Engineer: The target is a DUF4440 domain-containing protein from Mesorhizobium sp.

Target sequence: MLKDDRVTEMLASWRDYFNQRLPDLLLDLYSTDATFFGTSKSGLHRGASEIRSYFPSTYEVSFREWDVIPVASDSLLVIGTYVFGKDQPGGRDQLPARFSFVLRMDGGRLRILHHHSSLEPDG

Starting nanobody, numbered sequentially along the chain: QVQLVESGGGLVRTGGSLRLSCAASGSISSIALSKWYRQAPGLQREWIATIGRYLPDVYASSVEGRFTGSRENEETVYLYLNNLEPEDTAVYYCEVTFLSDLGSYWGQGTQVTVSS

Predicted structure:
Amino acid sequence: MLKDDRVTEMLASWRDYFNQRLPDLLLDLYSTDATFFGTSKSGLHRGASEIRSYFPSTYEVSFREWDVIPVASDSLLVIGTYVFGKDQPGGRDQLPARFSFVLRMDGGRLRILHHHSSLEPDG
Amino acid sequence: QVQLVESGGGLVRTGGSLRLSCAASGSISSIALSKWYRQAPGLQREWIATIGRYLPDVYASSVEGRFTGSRENEETVYLYLNNLEPEDTAVYYCEVTFLSDLGSYWGQGTQVTVSS
């Protein structure tokens, strides 16, 4: 299992901006040419405007575990799981999901080039 | 056991400066992010800054240009408060996330009081 401090910081920031409903800061983590398959809406979102329209969410996210896979000199693949949760009458909804981030160095920092999110299948 | 100690608050006149400190001890993990909040009496807690290692620091518009964060080392971060105004009077809190995991830890807060 490969650790990367930049990835840890990225995931912490993604969680924080998602949970604080700060979609403009969340979008700053993405490349301007990024693509996104979201958990709850069909279709591929391309570029800043379409990705921005996906957020904010009414859920909160918690990352569970992840691995970092170097894929090129300037790019990393991050694979893992997170859980989306939301309090509702009668209890808390929990939606376990899988994610992949392709991160690329851009302007001296890692940015999300692609984000794929899908629900964990029923076991 | 991780402990987080905030310090550097106090009483200062309008236009003055303070340096807040947020220091972690116990665990050997390094700080990934420090987030700063403040809460004035009767108001909701307000995010004011996020200080990272690899990502740009970000500030709320109410403090941008006056407050600056920095990392002293792997376990200590500072928030410099400049050109303070009475509206900056609040209890200031730091919340840190460590590189070893994504756990969040809070300090107890430090009082900043800005007199006219």

Analyst: All structures and binding outcomes here are computed predictions, not assay measurements.

Engineer: The first trial is V58K, in the binder's CDR2. What happens?

Analyst: Predicted binding is improved, and this becomes the baseline. Valine rests against target L25. Lysine keeps that contact, and its charged tip forms a salt bridge with target D28, which probably explains the gain.

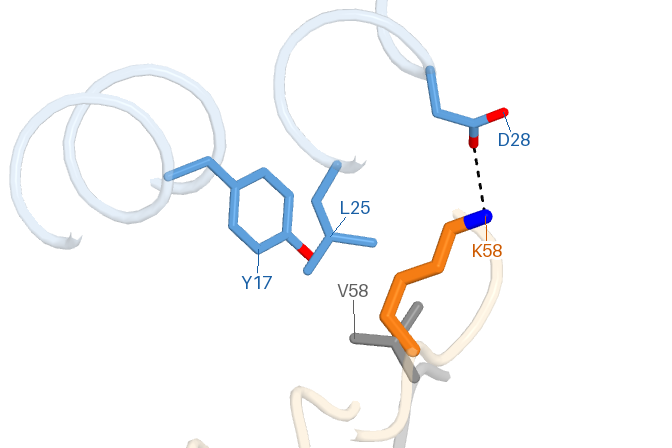
V58K near target Y17, L25 and D28, with the old side chain gray, the new one orange and target residues blue. Each close-up shows one of several predicted models, with close polar atoms joined by dashes; the description keeps to bonds found in a majority of the models.

Engineer: What about L33Y/K35R in CDR1 with L99D in CDR3?

Analyst: That comes out behind in the prediction, so the baseline stays. Binder Y33 adds a hydrogen bond to target D16, and R35 keeps the D16 salt bridge while reaching target Q20. However, binder D99 puts negative charge beside target D5, and binder T97 loses its hydrogen bond to target R15. Those costs may outweigh the additions.

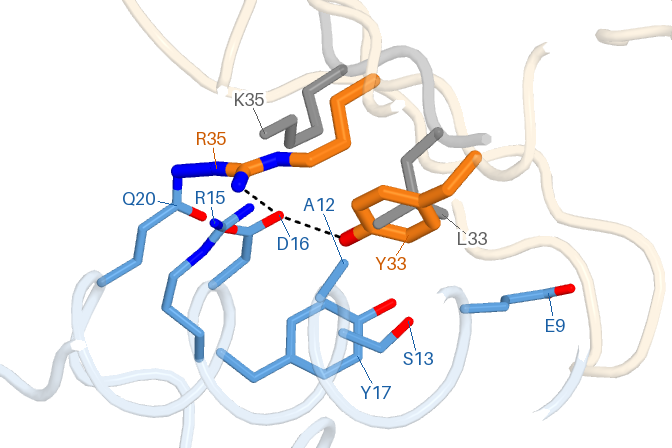
L33Y/K35R near target E9, A12, S13, R15, D16, Y17 and Q20.

Engineer: How does A32P/L33F/L55V/L102E fare?

Analyst: It is predicted to be severely damaging and is dropped. The binder cannot be placed reliably, so only the old contacts offer clues. Binder L102 lies against target A12, F63 and W66, a nonpolar patch that plausibly suits glutamate poorly, but any of the changes could contribute.

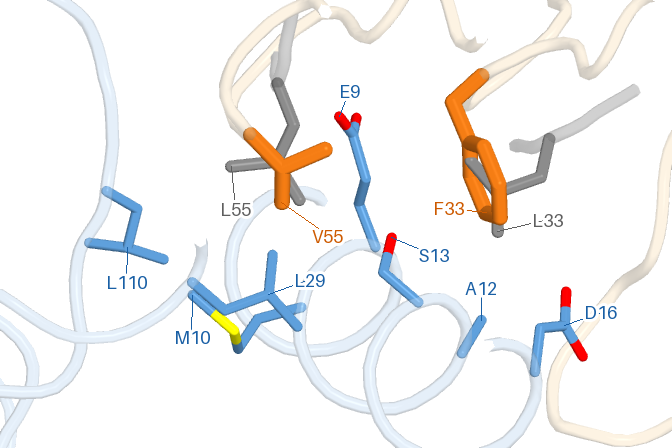
L55V and L33F near target E9, M10, A12, S13, D16, L29 and L110.

Engineer: And L33V/Y54G/T97L, with a change in each CDR?

Analyst: Predicted binding is greatly reduced, leaving the baseline in place. The complex has no dependable arrangement. Glycine removes the binder's Y54 ring from target D5, R6 and E9, and leucine cannot make T97's hydrogen bond to target R15. Their separate effects are unknown.

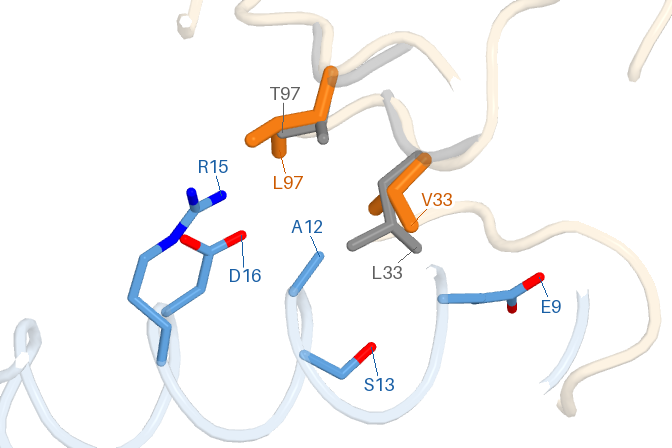
L33V and T97L, overlaid on the baseline pose, near target E9, A12, S13, R15 and D16.

Engineer: What does L55H do alone?

Analyst: It is predicted to destabilize the complex and is not kept. This CDR2 position retains its backbone hydrogen bond to target E9, but its side chain trades contact with target M10 for R109. Leucine likely fits beside the methionine better than a polar ring does.

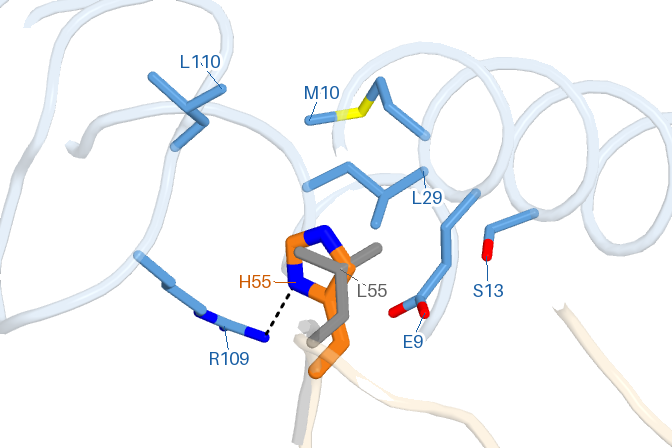
L55H near target E9, M10, S13, L29, R109 and L110.

Engineer: How about R53F/L99R/L102I?

Analyst: Predicted binding is reduced, so we keep the baseline. Binder F53 preserves the backbone bond to target E9, and R99 gains a salt bridge with target D5. Binder I102 picks up target L11 but loses F63, while K58 leaves target L25. With gains and losses mixed, the contacts identify no single cause.

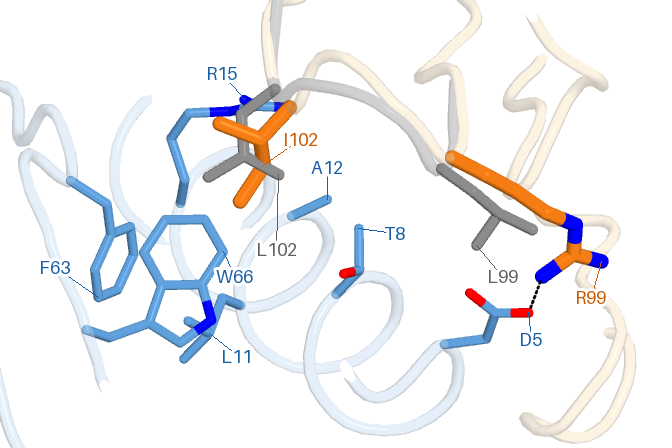
L102I and L99R near target D5, T8, L11, A12, R15, F63 and W66.

Engineer: What comes of S34A/G52P/Y54F/K58I?

Analyst: It falls far behind in the prediction, with no trustworthy placement, and is set aside. Isoleucine cannot form binder K58's salt bridge with target D28. Proline at 52 might also distort the CDR2 backbone just before the stretch that bonds to target E9.

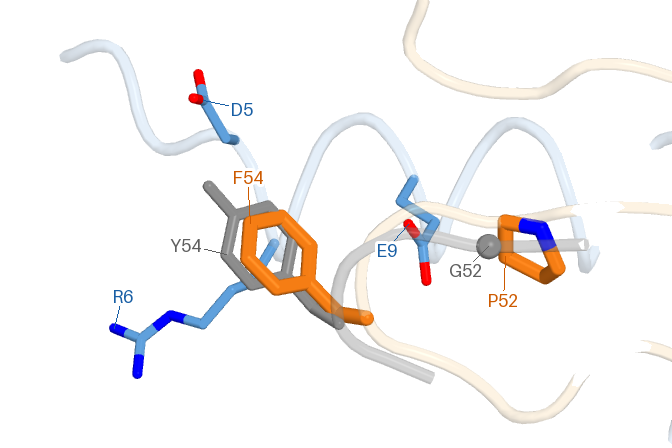
Y54F and G52P near target D5, R6 and E9.

Engineer: What about T97I/L99R/S100G, all in CDR3?

Analyst: This is predicted to be advantageous and becomes the baseline. Binder I97 exchanges a hydrogen bond with target R15 for nonpolar contact with A12. Binder R99 lies along target K3, D4 and D5, forming a salt bridge with D5. Binder G100 makes a backbone hydrogen bond to target T8, where serine had no consistent contact. Glycine's flexibility may help the loop settle, but the credit belongs to the set.

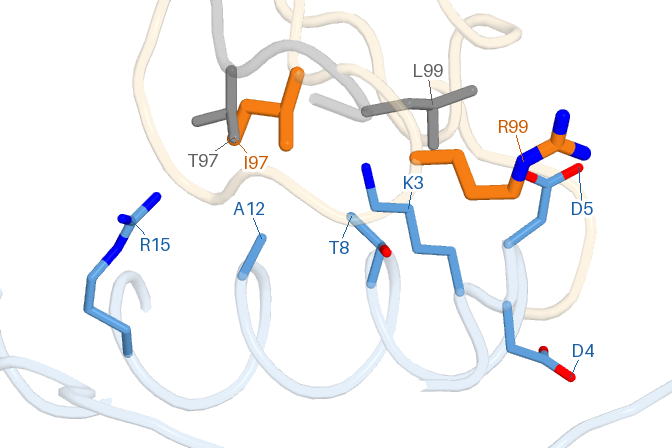
L99R and T97I near target K3, D4, D5, T8, A12 and R15.

Engineer: From there, how does R53Y/L55I/R99K/D101P do?

Analyst: Predicted binding drops sharply, and the changes are discarded. The binder's position is too uncertain to read contacts. In the baseline, its R53 pairs with target D5, which tyrosine cannot do by charge, and its L55 fits against target M10, L29 and L110. Disturbing either could matter, as could proline stiffening CDR3.

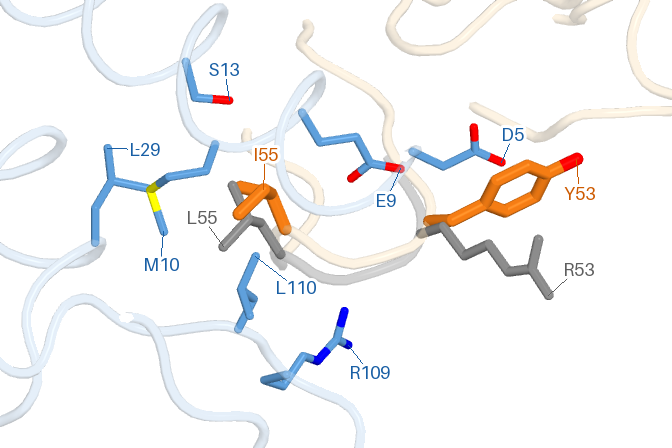
L55I and R53Y near target D5, E9, M10, S13, L29, R109 and L110.

Engineer: And A32L/L33S/D101S/L102I?

Analyst: That comes out ahead in the prediction and is the new baseline. Binder L32 spans target D5, T8 and E9, where alanine reached only T8. The smaller S33 still meets target E9, perhaps leaving room for binder K35, which gains target S13 and Y17. Binder S101 only grazes target T8 but removes a negative charge near an acidic stretch. Binder I102 keeps the nonpolar patch. No change is isolated, and the gain comes despite binder R53 losing its salt bridge with target D5.

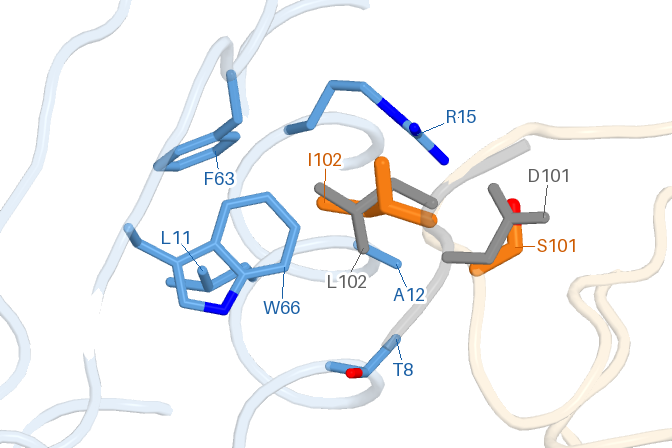
L102I and D101S near target T8, L11, A12, R15, F63 and W66.

Engineer: What does Y54F do by itself?

Analyst: Predicted binding is essentially unchanged, so tyrosine stays. Phenylalanine covers the same target residues, D5, R6 and E9, and keeps the backbone bond to E9, suggesting the hydroxyl is dispensable. Binder G100 loses a backbone bond, by now made to target D5, at little apparent cost.

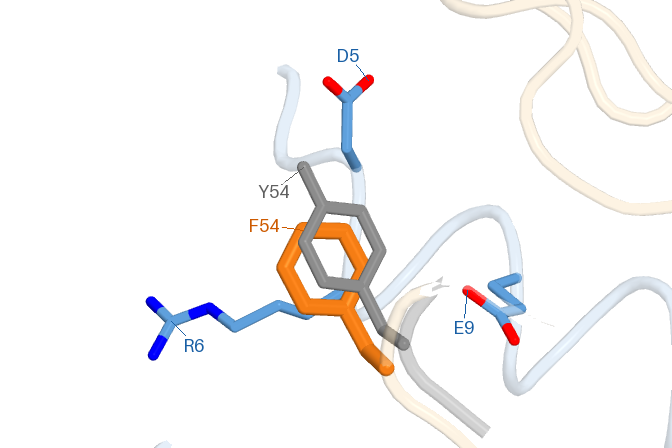
Y54F near target D5, R6 and E9.

Engineer: How does T50Q/L55R/K58R/I97T turn out?

Analyst: It is predicted to destabilize the complex greatly, and the baseline holds. Both new arginines sit near target R109, probably causing repulsion, although binder R58 still pairs with target D28. Binder R55 loses target M10, and T97 only brushes target A12. Binder Q50 adds a hydrogen bond to target S13, while K35 loses S13 and Y17, so glutamine may be displacing it.

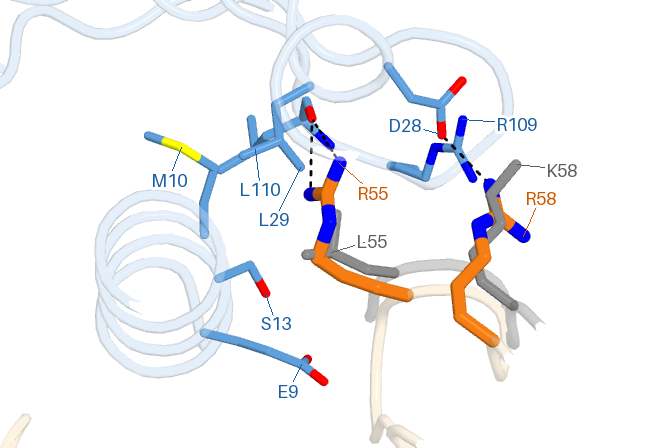
L55R and K58R near target E9, M10, S13, D28, L29, R109 and L110.

Engineer: What about L55F/E95I/G100S/I102L?

Analyst: Predicted binding is much reduced, so none of it carries forward. Binder F55 and L102 keep their predecessors' contacts and add more. However, I95 gives up glutamate's salt bridge with target R15, and S100 lacks glycine's backbone bond to target D5. Those CDR3 losses are plausible causes, though phenylalanine could also fit poorly despite touching more.

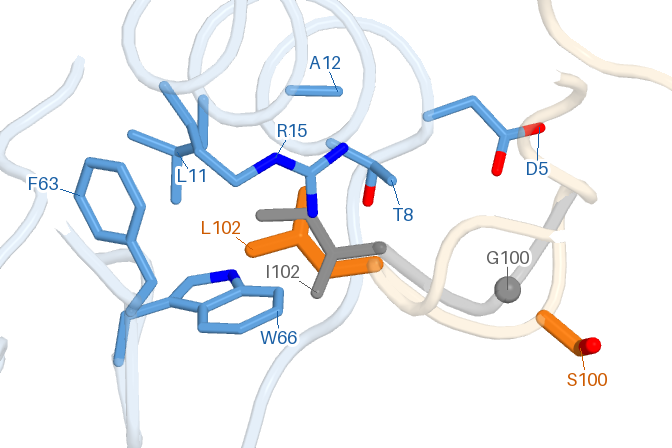
I102L and G100S near target D5, T8, L11, A12, R15, F63 and W66.

Engineer: And R53W/Y54G/G100F/S104T?

Analyst: The prediction puts it far behind, without a credible binding position, and it is dropped. It removes the binder's ring at 54 and adds bulk at 100, where the backbone approaches target D5. Either might disrupt binding at that end of the target helix.

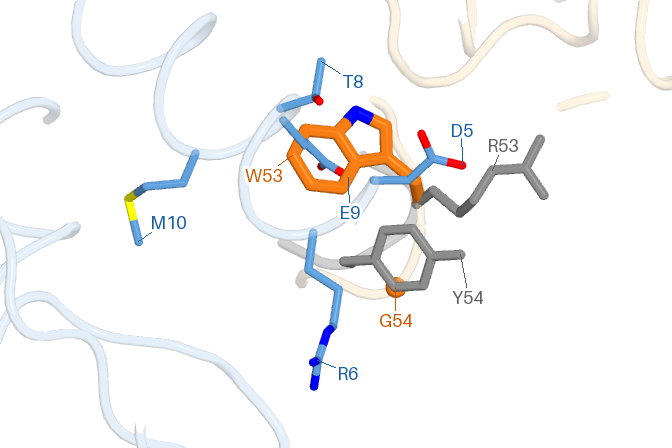
Y54G and R53W, overlaid on the baseline pose, near target D5, R6, T8, E9 and M10.

Engineer: What happens with R99Y?

Analyst: It is predicted to be tolerated, with no clear gain, so arginine remains. Tyrosine loses the salt bridge but still lies against target D5, and binder L55 gains target L29. Positive charge at 99 therefore seems optional in this baseline.

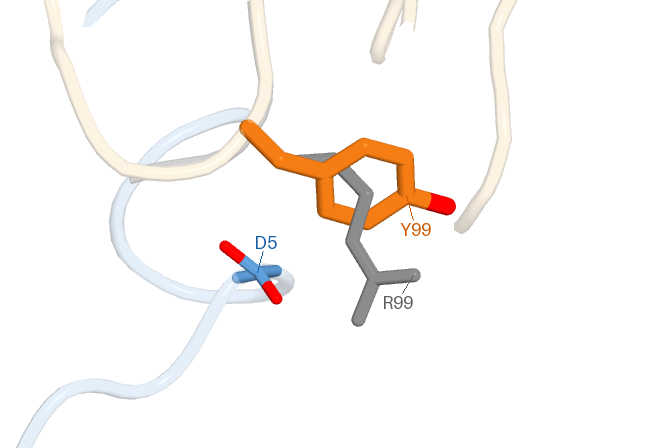
R99Y beside target D5.

Engineer: How about S33V/R53T/Y54P?

Analyst: That is predicted to be highly damaging and is not adopted. No reliable complex emerges. All of these binder positions contact target E9 in the baseline. Proline at 54 removes both the ring and the backbone NH, so it could break CDR2's hold on that glutamate.

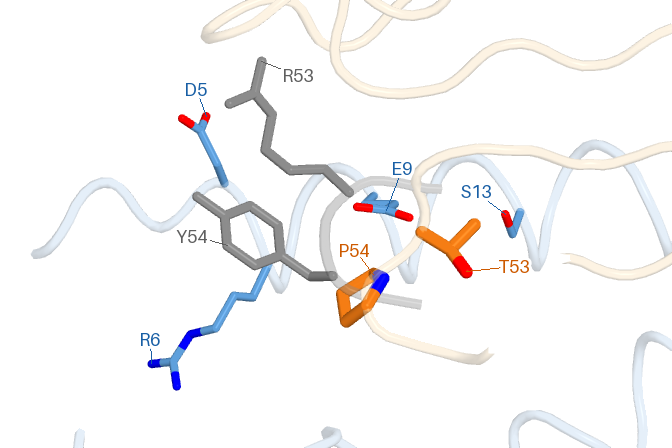
Y54P and R53T, overlaid on the baseline pose, near target D5, R6, E9 and S13.

Engineer: What does R53H/Y54R/G100R/S104T give?

Analyst: A large reduction in predicted binding, so the baseline stands. The binder's placement is unresolved. Arginine might seem suited to target D5 and E9, but at 54 it could also meet target R6, and at 100 it may crowd the loop. Both explanations are tentative.

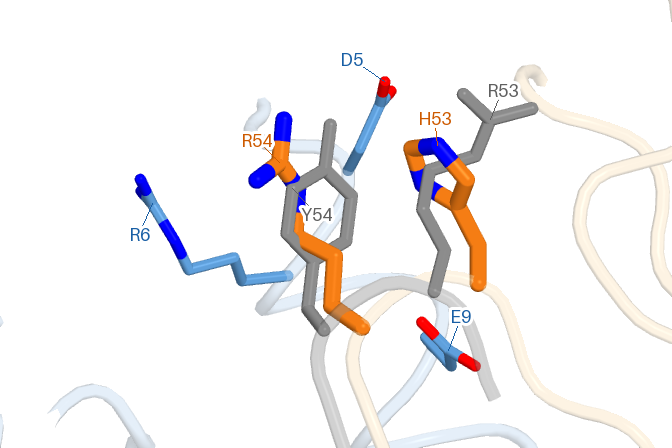
Y54R and R53H near target D5, R6 and E9.

Engineer: And S104A, in CDR3?

Analyst: It comes out about level in the prediction, and serine is retained. Alanine loses the hydrogen bond to target R15, and binder framework residue Y37 loses its bond to target Q20. Neither appears essential here.

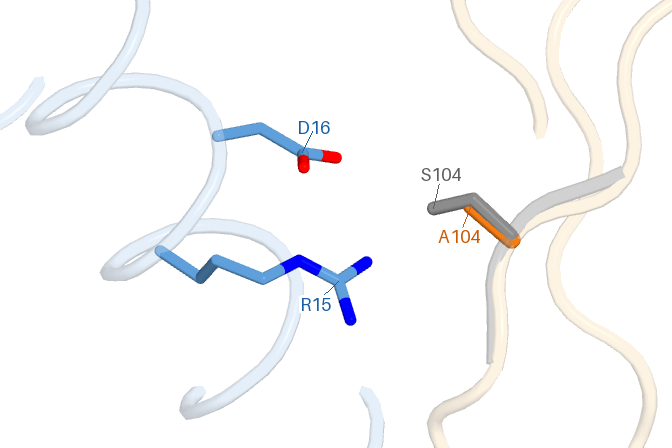
S104A near target R15 and D16.

Engineer: What about T50L/R53T/S101N/I102S?

Analyst: Predicted binding is sharply reduced, and the baseline is kept. Binder S102 bonds to target K3 and still touches W66, but loses L11, A12, F63 and the backbone bond to R15. Binder L50 loses threonine's hydrogen bond to target Y17, while T53 keeps the backbone bond to target E9 and N101 makes only glancing contacts. Vacating the nonpolar patch is a likely contributor.

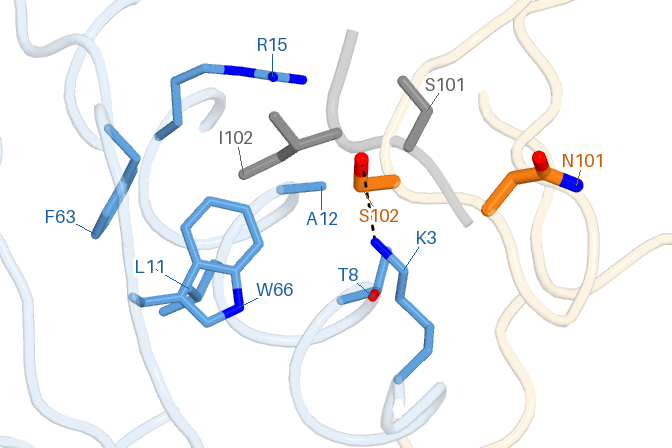
I102S and S101N near target K3, T8, L11, A12, R15, F63 and W66.

Engineer: Which design is best overall?

Analyst: The baseline from trial 10, carrying A32L/L33S/V58K/T97I/L99R/S100G/D101S/L102I. It is predicted to bind far better than the starting nanobody, with a confidently modelled interface.

Its sequence is: QVQLVESGGGLVRTGGSLRLSCAASGSISSILSSKWYRQAPGLQREWIATIGRYLPDKYASSVEGRFTGSRENEETVYLYLNNLEPEDTAVYYCEVIFRGSIGSYWGQGTQVTVSS

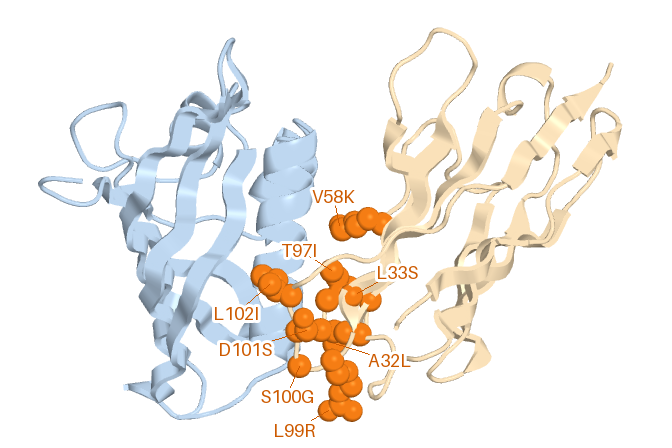
The final complex, with the target pale blue, the binder pale orange and side chains that differ from the start as orange spheres.

Engineer: So what does this target want from a binder?

Analyst: The predictions favor a binder that follows the target helix from D5 to Q20. Binder positions 53 to 55 hold target E9 through their backbone, with tyrosine or phenylalanine at 54 and leucine at 55 beside target M10. Isoleucine or leucine at binder 102 covers target L11, A12, F63 and W66. Binder K35, K58 and E95 pair with target D16, D28 and R15 respectively, and K58's benefit is seen in isolation.

Leucine at binder 32, serine at 33 and 101, isoleucine at 97 and glycine at 100 are favored as parts of combinations. Position 99 accepts arginine or tyrosine, and 104 accepts serine or alanine.

The predictions disfavor histidine at binder 55. Less certainly, because the changes come in groups, they advise against proline in CDR2, losing the ring at 54, bulk at 100, polar side chains at 102, and like charges beside target D5 or R109.